The binder covered a helix and the following loop near the C-terminal end of the target, the Aste57867_24379 protein of Aphanomyces stellatus. This surface was polar at the start of the helix and more hydrophobic toward the loop. The binder was an antibody Fv, numbered here sequentially along each chain. Nothing was measured experimentally; all structures and binding effects were computational predictions.

Target sequence: MEPMREYTVEDLLEAVKAGRVDNMQAIFDEGHADVNAEGKIMNDNGHEDSRTALAYACELGRNDAVTFLLSRDNIQVDFKCGKVR

Starting design: VH: EVQLQESGPSLVKPSQTLSLTCSVTGDVDDDDDWSWIRKFPGNKLEYMGYIESDGDTYYHPSLKSRISITRDTSKNQYYLQLNSVTTEDTATYYCASFDGDVWGAGTTVTVSS VL: DIVLTQSPATLSVTPGDSVSLSCRASQSVQLLLHWYQQKSHESPRLLIKYVKFSLSGIPSRFSGSGSGTDFTLSINSVETEDFGMYFCQQTYSLPYTFGGGTKLEIK

Here is the predicted structure of the unmutated complex.
Amino acid sequence: MEPMREYTVEDLLEAVKAGRVDNMQAIFDEGHADVNAEGKIMNDNGHEDSRTALAYACELGRNDAVTFLLSRDNIQVDFKCGKVR
Amino acid sequence: EVQLQESGPSLVKPSQTLSLTCSVTGDVDDDDDWSWIRKFPGNKLEYMGYIESDGDTYYHPSLKSRISITRDTSKNQYYLQLNSVTTEDTATYYCASFDGDVWGAGTTVTVSS
Amino acid sequence: DIVLTQSPATLSVTPGDSVSLSCRASQSVQLLLHWYQQKSHESPRLLIKYVKFSLSGIPSRFSGSGSGTDFTLSINSVETEDFGMYFCQQTYSLPYTFGGGTKLEIK
């Protein structure tokens, strides 16, 4: 039996929001993360929205997170620049 | 698909205000952000600023005292206003999507007496 | 402001040659470095974003490399439609800045 639950895309998005690249690294070290998965975020107005980690990092200006994600194999960069509403 | 087109005067006198319009057509997304960029004679590009979908703006610090970027979302039009122009403002002006994927054709503005 | 220095200013080549264009930043921009092409009488065209990721429809002969302060755009076997200006741009720090450009011209 695996000793830990699998990380979710929402765990990755929370690490991006917090600027915690060490937490992002831990998620990918587990080996189950899909770097391109879209997950749910709560915008400043309390509305649910959907983002990839890279798009979210770009919107938040988390440059170290952006660089970390860009360094992942198979990262997809096909996203439109936008803001969370 | 989105298309951008700049419009406005091609000749402006020194000390006047340069006013340009970017018209956005096609499959327009209300969440998009839009930029103004200019290219001087001699091929120098300058990122002038942008306007976000919520109306917030950024302006290049060297222009901040005389630039204004505004919008009319009902017309999908975005406006550049540059006050107190000099001959150094002679350039080709572009609007573009914030991410640089789509650019207008550009409009050349000469500032001359 | 982060200064991007492109070299050479002009690169004269024969179609079929392979070339490399340099962009150097005055401080690290990590991977937030992009390449544009601009041909005569056209608007800029984004070729490559984030150092190495080609936009849809960009020929495979274009590739990018580098990180931090030293970046390269490579064109393998230049074609006649490739002549024009090439600019790098950083989006690491506001104000976003462009390099001075490299003119790729026919020998």
């Amino acid at each position: 039996m695996e000793p830990m639950r699998e990380y979710t895309v929402e765990d990755l998005l929370e690490a991006v929001k917090a600027g915690r690249v060490d937490n992002m690294q831990a998620i990918f070290d587990e080996g189950h993360a899909d770097v391109n998965a879209e997950g749910k975020i709560m915008n400043d107005n309390g509305h649910e929205d959907s983002r990839t980690a890279l798009a979210y990092a770009c919107e938040l200006g988390r440059n170290d997170a952006v660089t970390f994600l860009l360094s992942r194999d198979n990262i997809q960069v096909d996203f439109k620049c936008g803001k969370v509403r | 698909e989105v298309q951008l087109q700049e419009s406005g005067p091609s000749l402006v006198k020194p000390s006047q205000t340069l006013s340009l319009t970017c018209s956005v057509t096609g499959d327009v997304d209300d969440d998009d952000d839009w930029s103004w960029i200019r290219k001087f004679p001699g091929n120098k590009l300058e990122y002038m600023g942008y306007i976000e979908s919520d109306g917030d703006t950024y302006y290049h610090p060297s222009l901040k005292s005389r630039i204004s970027i505004t919008r009319d979302t009902s017309k999908n039009q975005y406006y550049l206003q540059l006050n107190s122009v000099t001959t150094e403002d002679t350039a080709t002006y572009y609007c573009a999507s914030f991410d640089g994927d789509v650019w207008g054709a550009g409009t050349t503005v000469t500032v001359s007496s | 402001d982060i200064v991007l220095t492109q070299s050479p200013a002009t690169l004269s080549v024969t179609p079929g040659d392979s070339v490399s264009l340099s962009c150097r930043a005055s401080q690290s921009v990590q991977l937030l470095l992009h390449w544009y092409q601009q041909k005569s009488h056209e608007s800029p065209r984004l070729l490559i974003k984030y150092v190495k990721f080609s936009l849809s429809g960009i020929p495979s002969r274009f590739s990018g490399s580098g990180s931090g302060t030293d970046f390269t755009l490579s064109i393998n076997s230049v074609e006649t439609e490739d002549f024009g200006m090439y600019f790098c741009q950083q989006t690491y720090s506001l104000p976003y800045t462009f390099g001075g450009g490299t003119k790729l011209e026919i020998k």

At the start, the light chain carried the interface. Its Gln30, Leu31, Leu32 and Tyr92 met the target helix from Asn63 to Leu70, while its Lys49, Tyr50 and Phe53 reached the loop around Val77. Each trial was built on and compared with the baseline, the best design up to that point.

Trial 1 made light L31I/Y50W, and scoring suggested much poorer binding. Leu31 in CDR-L1 had rested on target Thr67 and Leu70, and Tyr50 in CDR-L2 on Leu70, Val77 and Phe79. The variant could not be placed reliably. A branch nearer the backbone or a larger ring may have crowded this shared patch.

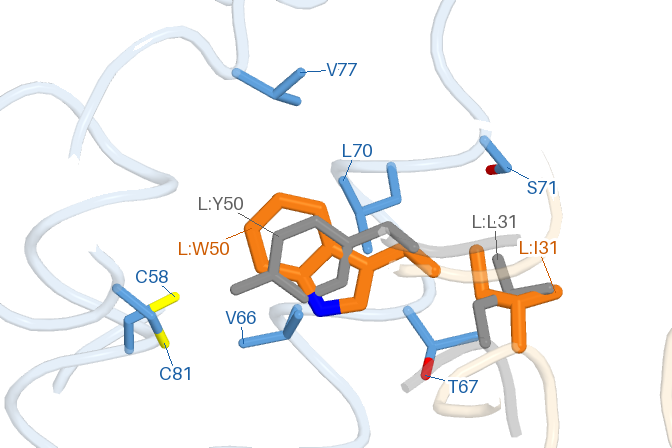
Light Y50W/L31I near target Thr67, Leu70 and Val77, with old side chains gray, new ones orange and target residues blue. Each close-up shows one of several predicted models, with close polar atoms joined by dashes; the text follows the consensus of the predictions, so the two can differ.

After heavy D30S/F98P/D99N and light Q30N in trial 2, predicted affinity decreased. The pose became uncertain. Of the heavy residues, only Asp99 had even grazed the target, at Phe79. Light Gln30 had hydrogen-bonded to target Asp64 and Thr67, which the shorter asparagine might not reach, though proline could also have distorted CDR-H3.

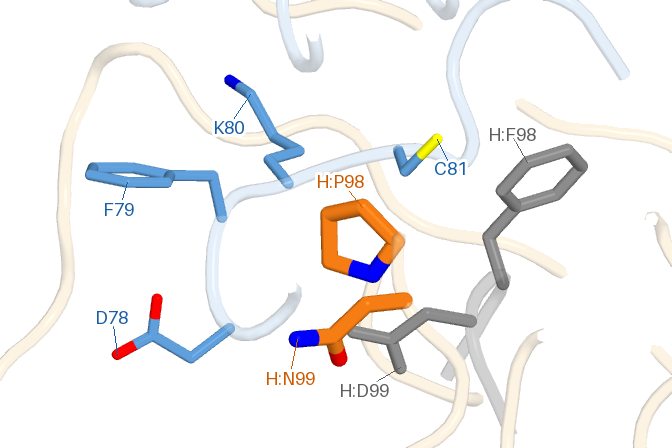
Heavy D99N/F98P beside target Asp78, Phe79, Lys80 and Cys81.

Predicted affinity for trial 3, heavy D101W and light Y50F, went up. In CDR-H3, Trp101 packed against target Phe79, where aspartate had made no lasting contact. Light Phe50 kept target Leu70 and Val77 and traded Phe79 for Cys58 and Val66. The pose shifted, heavy Asp31 gained a salt bridge to target Arg51, and light Lys49 stopped packing against Val77. Both changes plausibly suited a hydrophobic surface, and together they entered the baseline.

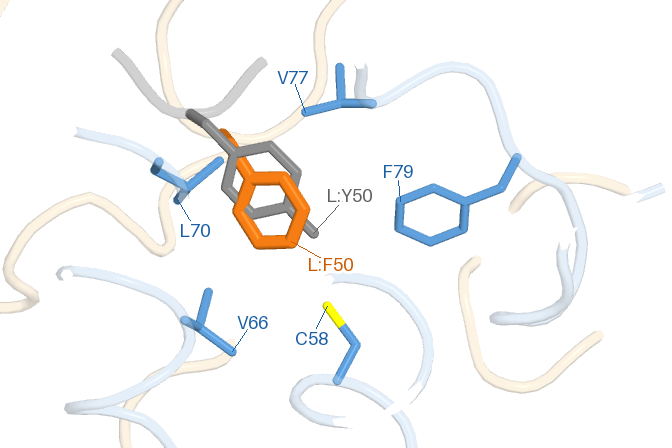
Light Y50F among target Cys58, Val66, Leu70, Val77 and Phe79.

Scoring trial 4, heavy D29S and light Q30K/L31F/F53Y, suggested far weaker binding. No dependable pose emerged. Heavy Asp29 had been clear of the target, but the light changes altered Gln30's hydrogen-bonding group, Leu31's fit on the helix and Phe53's ring against target Leu70, Ile75 and Val77. Any of these could have mattered.

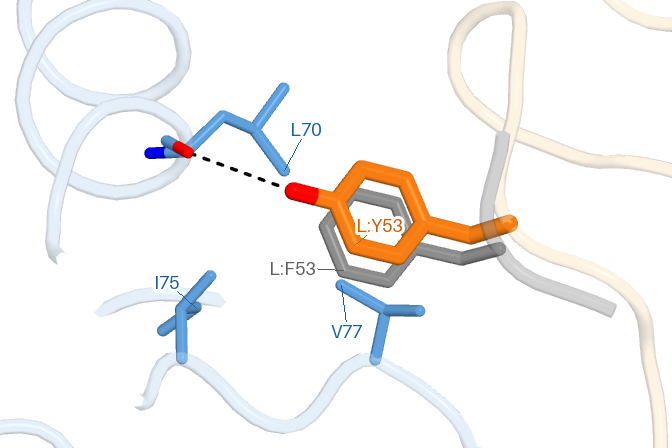
Light F53Y next to target Leu70, Ile75 and Val77.

With heavy W101L and light Y92T in trial 5, predicted affinity was roughly maintained. Leu101 packed against target Phe79 and Lys80, suggesting that a nonaromatic hydrophobe could serve. In CDR-L3, Thr92 lost tyrosine's packing on target Asn63 but kept the backbone hydrogen bond. Light Leu32 picked up Asn63 and light Lys49 picked up Phe79, while heavy Asp31 lost its salt bridge. The baseline was retained.

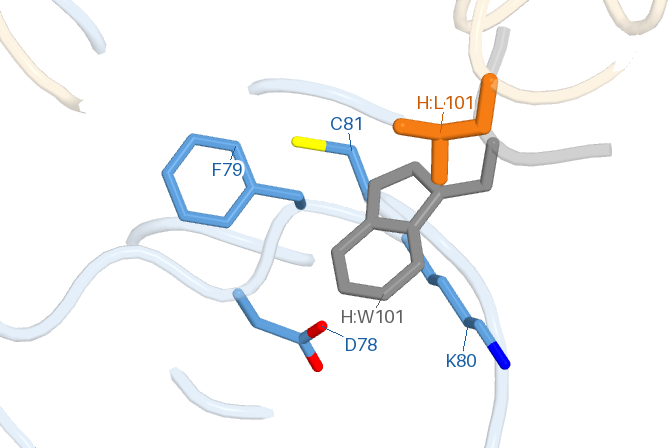
Heavy W101L alongside target Asp78, Phe79, Lys80 and Cys81.

Predicted affinity for trial 6, heavy D99T and light L31R/L32S/F53Y, went down sharply. Heavy Asp99 and light Leu32 had only brushed the target, whereas light Leu31 and Phe53 had packed around its Leu70. Added charge and polarity there may explain why the model found no reliable placement.

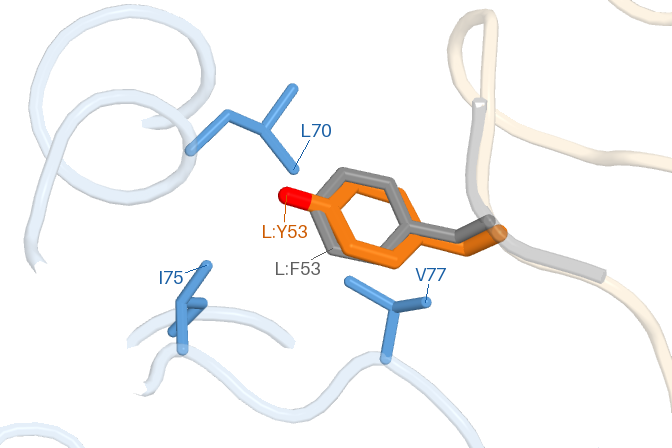
Light F53Y, overlaid on the earlier design's pose, with target Leu70, Ile75 and Val77.

Trial 7 made heavy D30L/D32Y/S97L and light F50V, and scoring suggested much poorer binding. The pose was unresolved. The heavy residues had made glancing contact at most. Valine probably could not span target Cys58, Val66, Leu70 and Val77 as light Phe50 had, though the heavy changes were not ruled out.

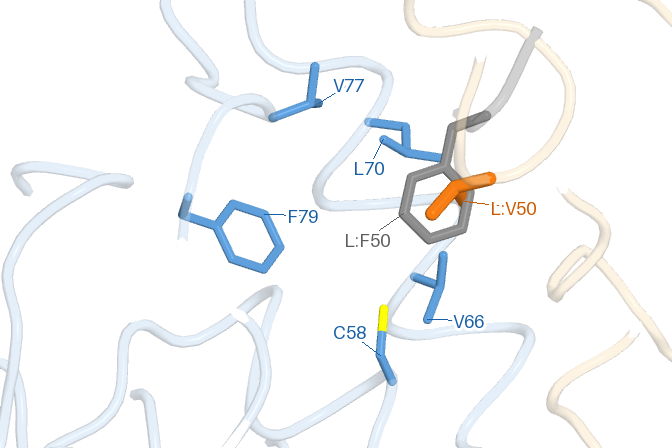
Light F50V facing target Cys58, Val66, Leu70, Val77 and Phe79.

Following heavy D31R and light L31G in trial 8, modelled affinity decreased steeply. Heavy Asp31 in CDR-H1 had paired with target Arg51 and hydrogen-bonded through its backbone to Lys83, despite lying near the acidic Asp49 and Glu59. Arginine reversed its charge, and glycine removed the light side chain covering target Thr67 and Leu70. Either could account for the lack of a credible pose.

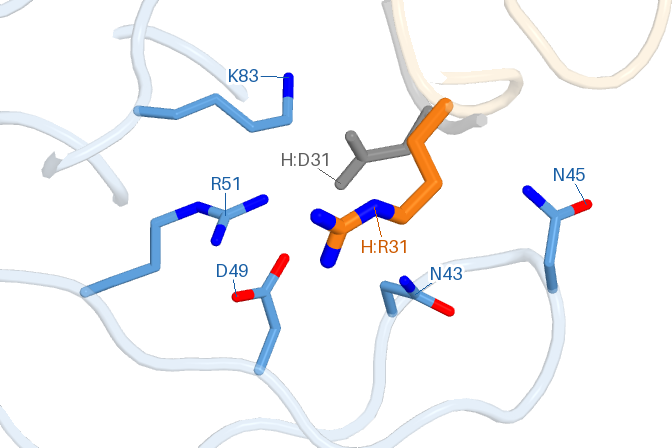
Heavy D31R, overlaid on the earlier design's pose, near target Asp49, Arg51 and Lys83.

Predicted affinity for trial 9, heavy D29E/S53Y, stayed about the same. Neither original residue had held a contact. Glu29 just reached target Lys83, and Tyr53 in CDR-H2 remained clear of the target. These peripheral changes were not kept.

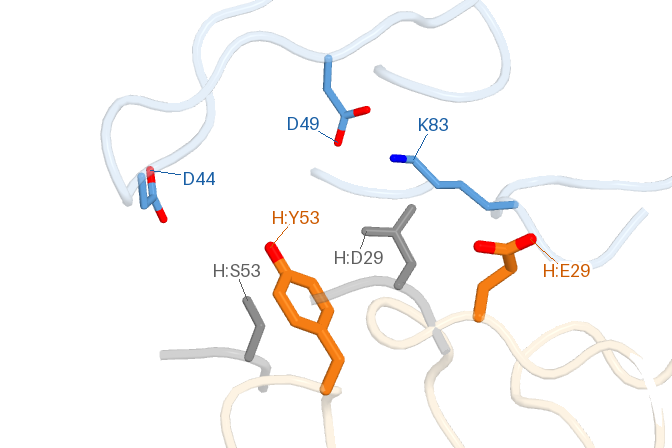
Heavy D29E/S53Y with target Asp44, Asp49 and Lys83.

Scoring trial 10, heavy D29E/D31E/S53Y and light F53V, suggested far weaker binding. The complex could not be modelled with confidence. Since D29E/S53Y had been neutral, suspicion fell on the other changes. Heavy Glu31 kept its charge but may have been too long to sit well by target Arg51, while light Val53 offered less surface to Leu70, Ile75 and Val77.

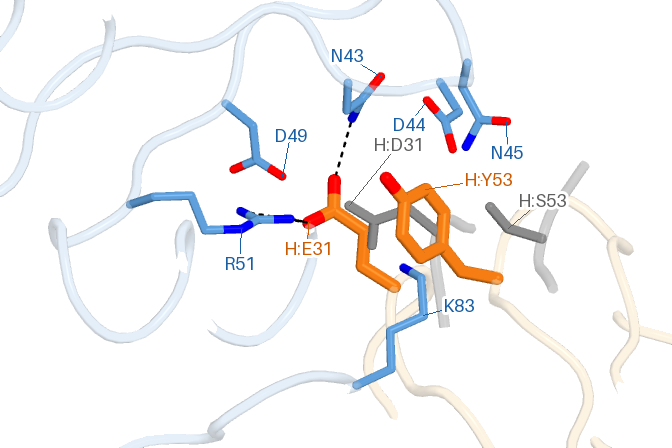
Heavy D31E/S53Y near target Asp44, Asp49, Arg51 and Lys83.

After heavy D32E and light Q30Y/F50N/Y92H in trial 11, predicted affinity decreased greatly. No convincing pose remained. Heavy Asp32 had only skimmed target Lys83, and light Tyr92 had bonded to Asn63 through its backbone. Likelier causes were the loss of light Gln30's amide and a small polar residue in the hydrophobic site of light Phe50.

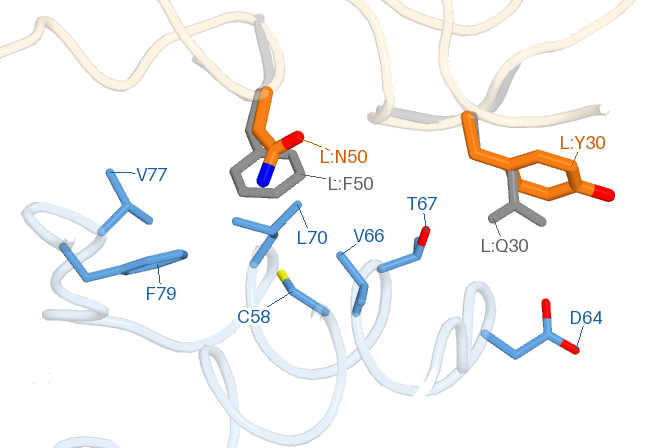
Light F50N/Q30Y, overlaid on the earlier design's pose, with target Asp64, Val66, Thr67, Leu70 and Val77.

Predicted affinity for trial 12, heavy D31Q and light F50L, went far down. The placement was again uncertain. Heavy Gln31 could not form a salt bridge with target Arg51, and light Leu50, although hydrophobic, lacked the flat ring that had fitted between helix and loop. Their effects could not be separated.

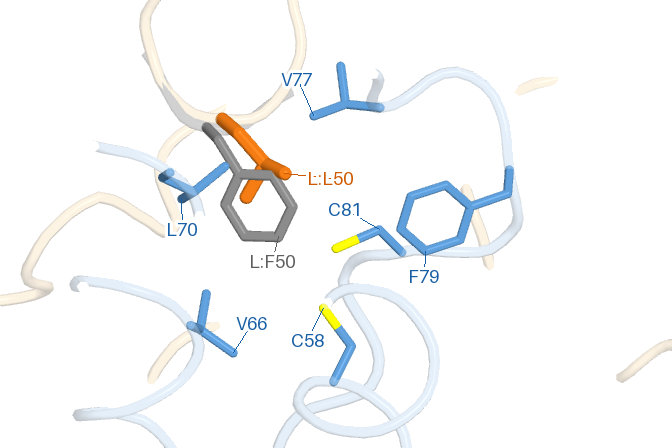
Light F50L among target Cys58, Val66, Leu70, Val77 and Phe79.

Trial 13 made heavy D30L/D31S and light L31I/S56Y, and scoring suggested much poorer binding. Heavy Asp30 had grazed target Asn45, and light Ser56 had been out of contact. Removing heavy Asp31's charge or reshaping light Leu31 against the helix seemed the likelier reason that no trustworthy pose appeared.

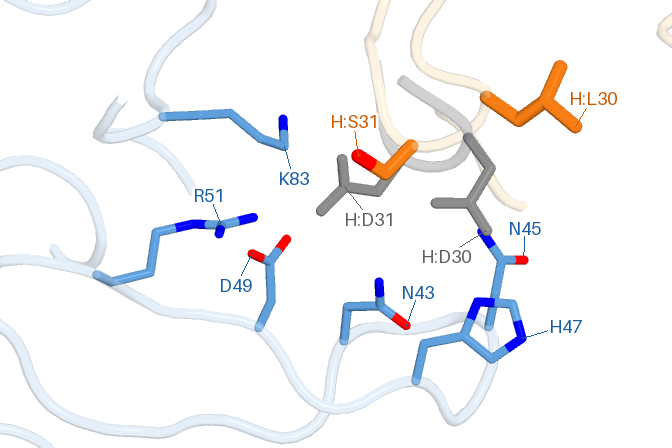
Heavy D31S/D30L, overlaid on the earlier design's pose, near target Asn45, Asp49, Arg51 and Lys83.

With light L31F/S56D in trial 14, computed affinity decreased sharply. The variant had no well-defined placement. Because Ser56 had made no stable contact, the result pointed toward position 31, where leucine's shape seemed to suit target Thr67 and Leu70 better than a rigid ring did. An effect of the added charge remained possible.

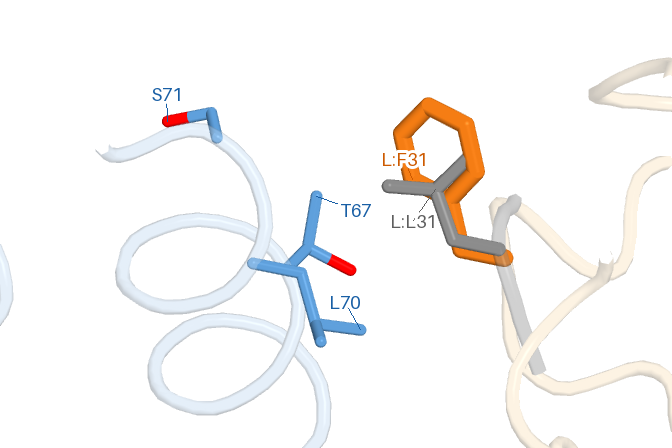
Light L31F against target Thr67, Leu70 and Ser71.

Predicted affinity for trial 15, heavy D31R and light L32W, went down heavily. The pose was unreliable. Heavy Arg31 could have repelled target Arg51, and tryptophan may have been too bulky where light Leu32 had lain loosely beside Asn63, Val66 and Thr67.

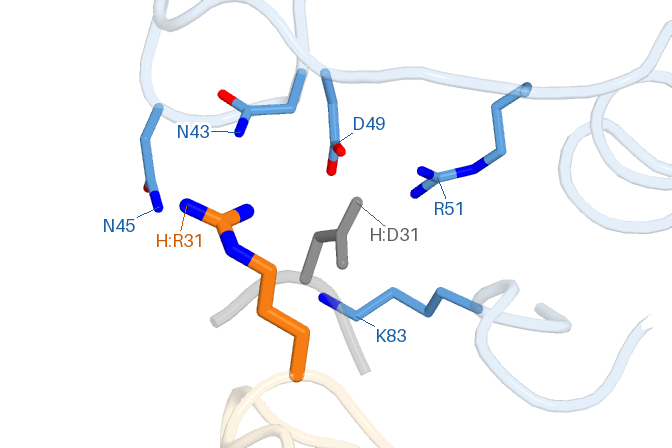
Heavy D31R with target Asn43, Asn45, Asp49, Arg51 and Lys83.

Scoring trial 16, light L32F/F53L, suggested far weaker binding. A ring was added beside the target helix and another removed from Leu70, Ile75 and Val77, and no secure pose resulted. Both positions stayed hydrophobic, so shape was the likely problem.

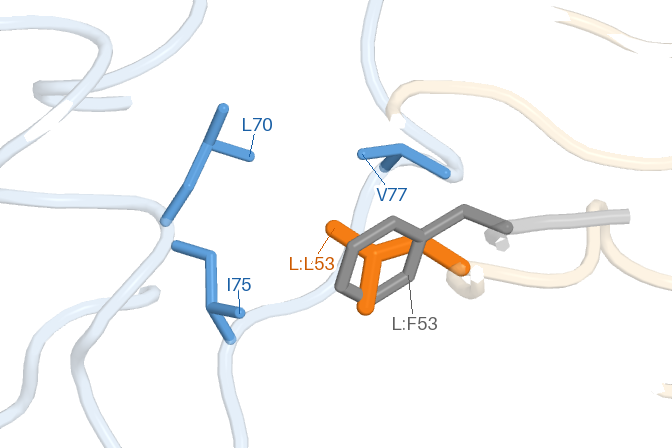
Light F53L next to target Leu70, Ile75 and Val77.

Following heavy D54Q/D99G and light F53H/T91V in trial 17, predicted affinity increased. Heavy Gln54 removed a negative charge near target Asp44, probably easing repulsion, and lightly touched Asp44 and Asn45. Heavy Gly99 gave up aspartate's faint contacts, and neighbouring Phe98 now packed on target Gly82. Light Val91 grazed target Val84. Light His53 packed only on Val77, and light Phe50 lost Val66, so the contacts explained the gain only in part. All four changes entered the baseline, with none individually credited.

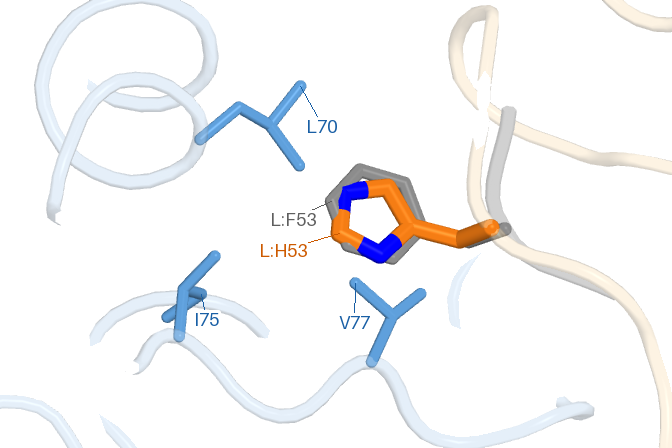
Light F53H beside target Leu70, Ile75 and Val77.

Predicted affinity for trial 18, heavy F98M and light Y96F, went up. Heavy Phe98 had packed on target Gly82 and Lys83, whereas Met98 only brushed Lys83 and Val84. Light Phe96 exchanged tyrosine's hydrogen bond to the Val84 backbone for packing on Arg85, and heavy Asp31 regained its backbone hydrogen bond to Lys83. A ring can lie favorably along arginine, but these exchanges did not clearly explain the gain. Both changes were kept.

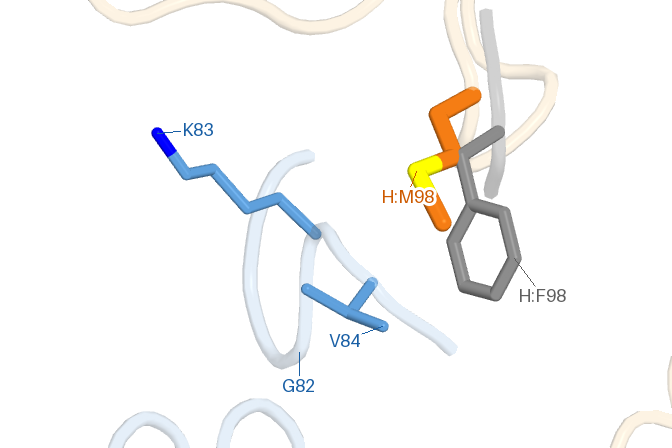
Heavy F98M beside target Gly82, Lys83 and Val84.

The trial 18 design was the best overall, carrying heavy D54Q/F98M/D99G/D101W and light Y50F/F53H/T91V/Y96F. It was predicted to bind far better than the start, with moderate confidence in its interface.

Final design: VH: EVQLQESGPSLVKPSQTLSLTCSVTGDVDDDDDWSWIRKFPGNKLEYMGYIESQGDTYYHPSLKSRISITRDTSKNQYYLQLNSVTTEDTATYYCASMGGWVWGAGTTVTVSS VL: DIVLTQSPATLSVTPGDSVSLSCRASQSVQLLLHWYQQKSHESPRLLIKFVKHSLSGIPSRFSGSGSGTDFTLSINSVETEDFGMYFCQQVYSLPFTFGGGTKLEIK

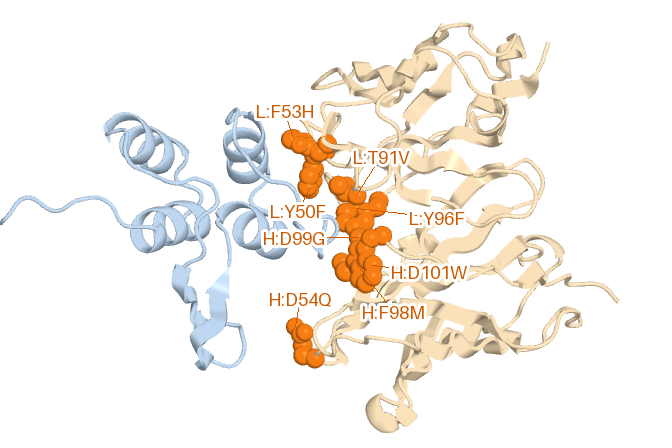
The whole final complex, with the target pale blue, the binder pale orange and side chains differing from the start as orange spheres.

The predictions favored closely fitted hydrophobic cover around target Leu70 and Val77: leucine at light 31 and 32, phenylalanine at light 50, and a compact ring, histidine or phenylalanine, at light 53. Target Phe79 suited a hydrophobe at heavy 101, tryptophan or leucine, and was also covered by light Leu55. Light Phe96 lay against target Arg85.

Polar contacts framed this core. Light Gln30 hydrogen-bonded to target Asp64 and Thr67, the backbone of light 92 to Asn63, and light Lys49 to the backbone of Phe79 and Cys81. An acidic CDR-H1 suited the target's basic tail, with heavy Asp29 and Asp32 finally pairing with Lys80. Heavy Asp31 held Lys83 through its backbone, while its bridge to Arg51 appeared dispensable.

With the caveat that changes were always tested in groups, the predictions argued against replacing light Gln30, Leu31, Leu32 or heavy Asp31, against tryptophan or nonaromatic residues at light 50, and against tyrosine or aliphatic residues at light 53. They leaned toward a neutral side chain at heavy 54, opposite target Asp44.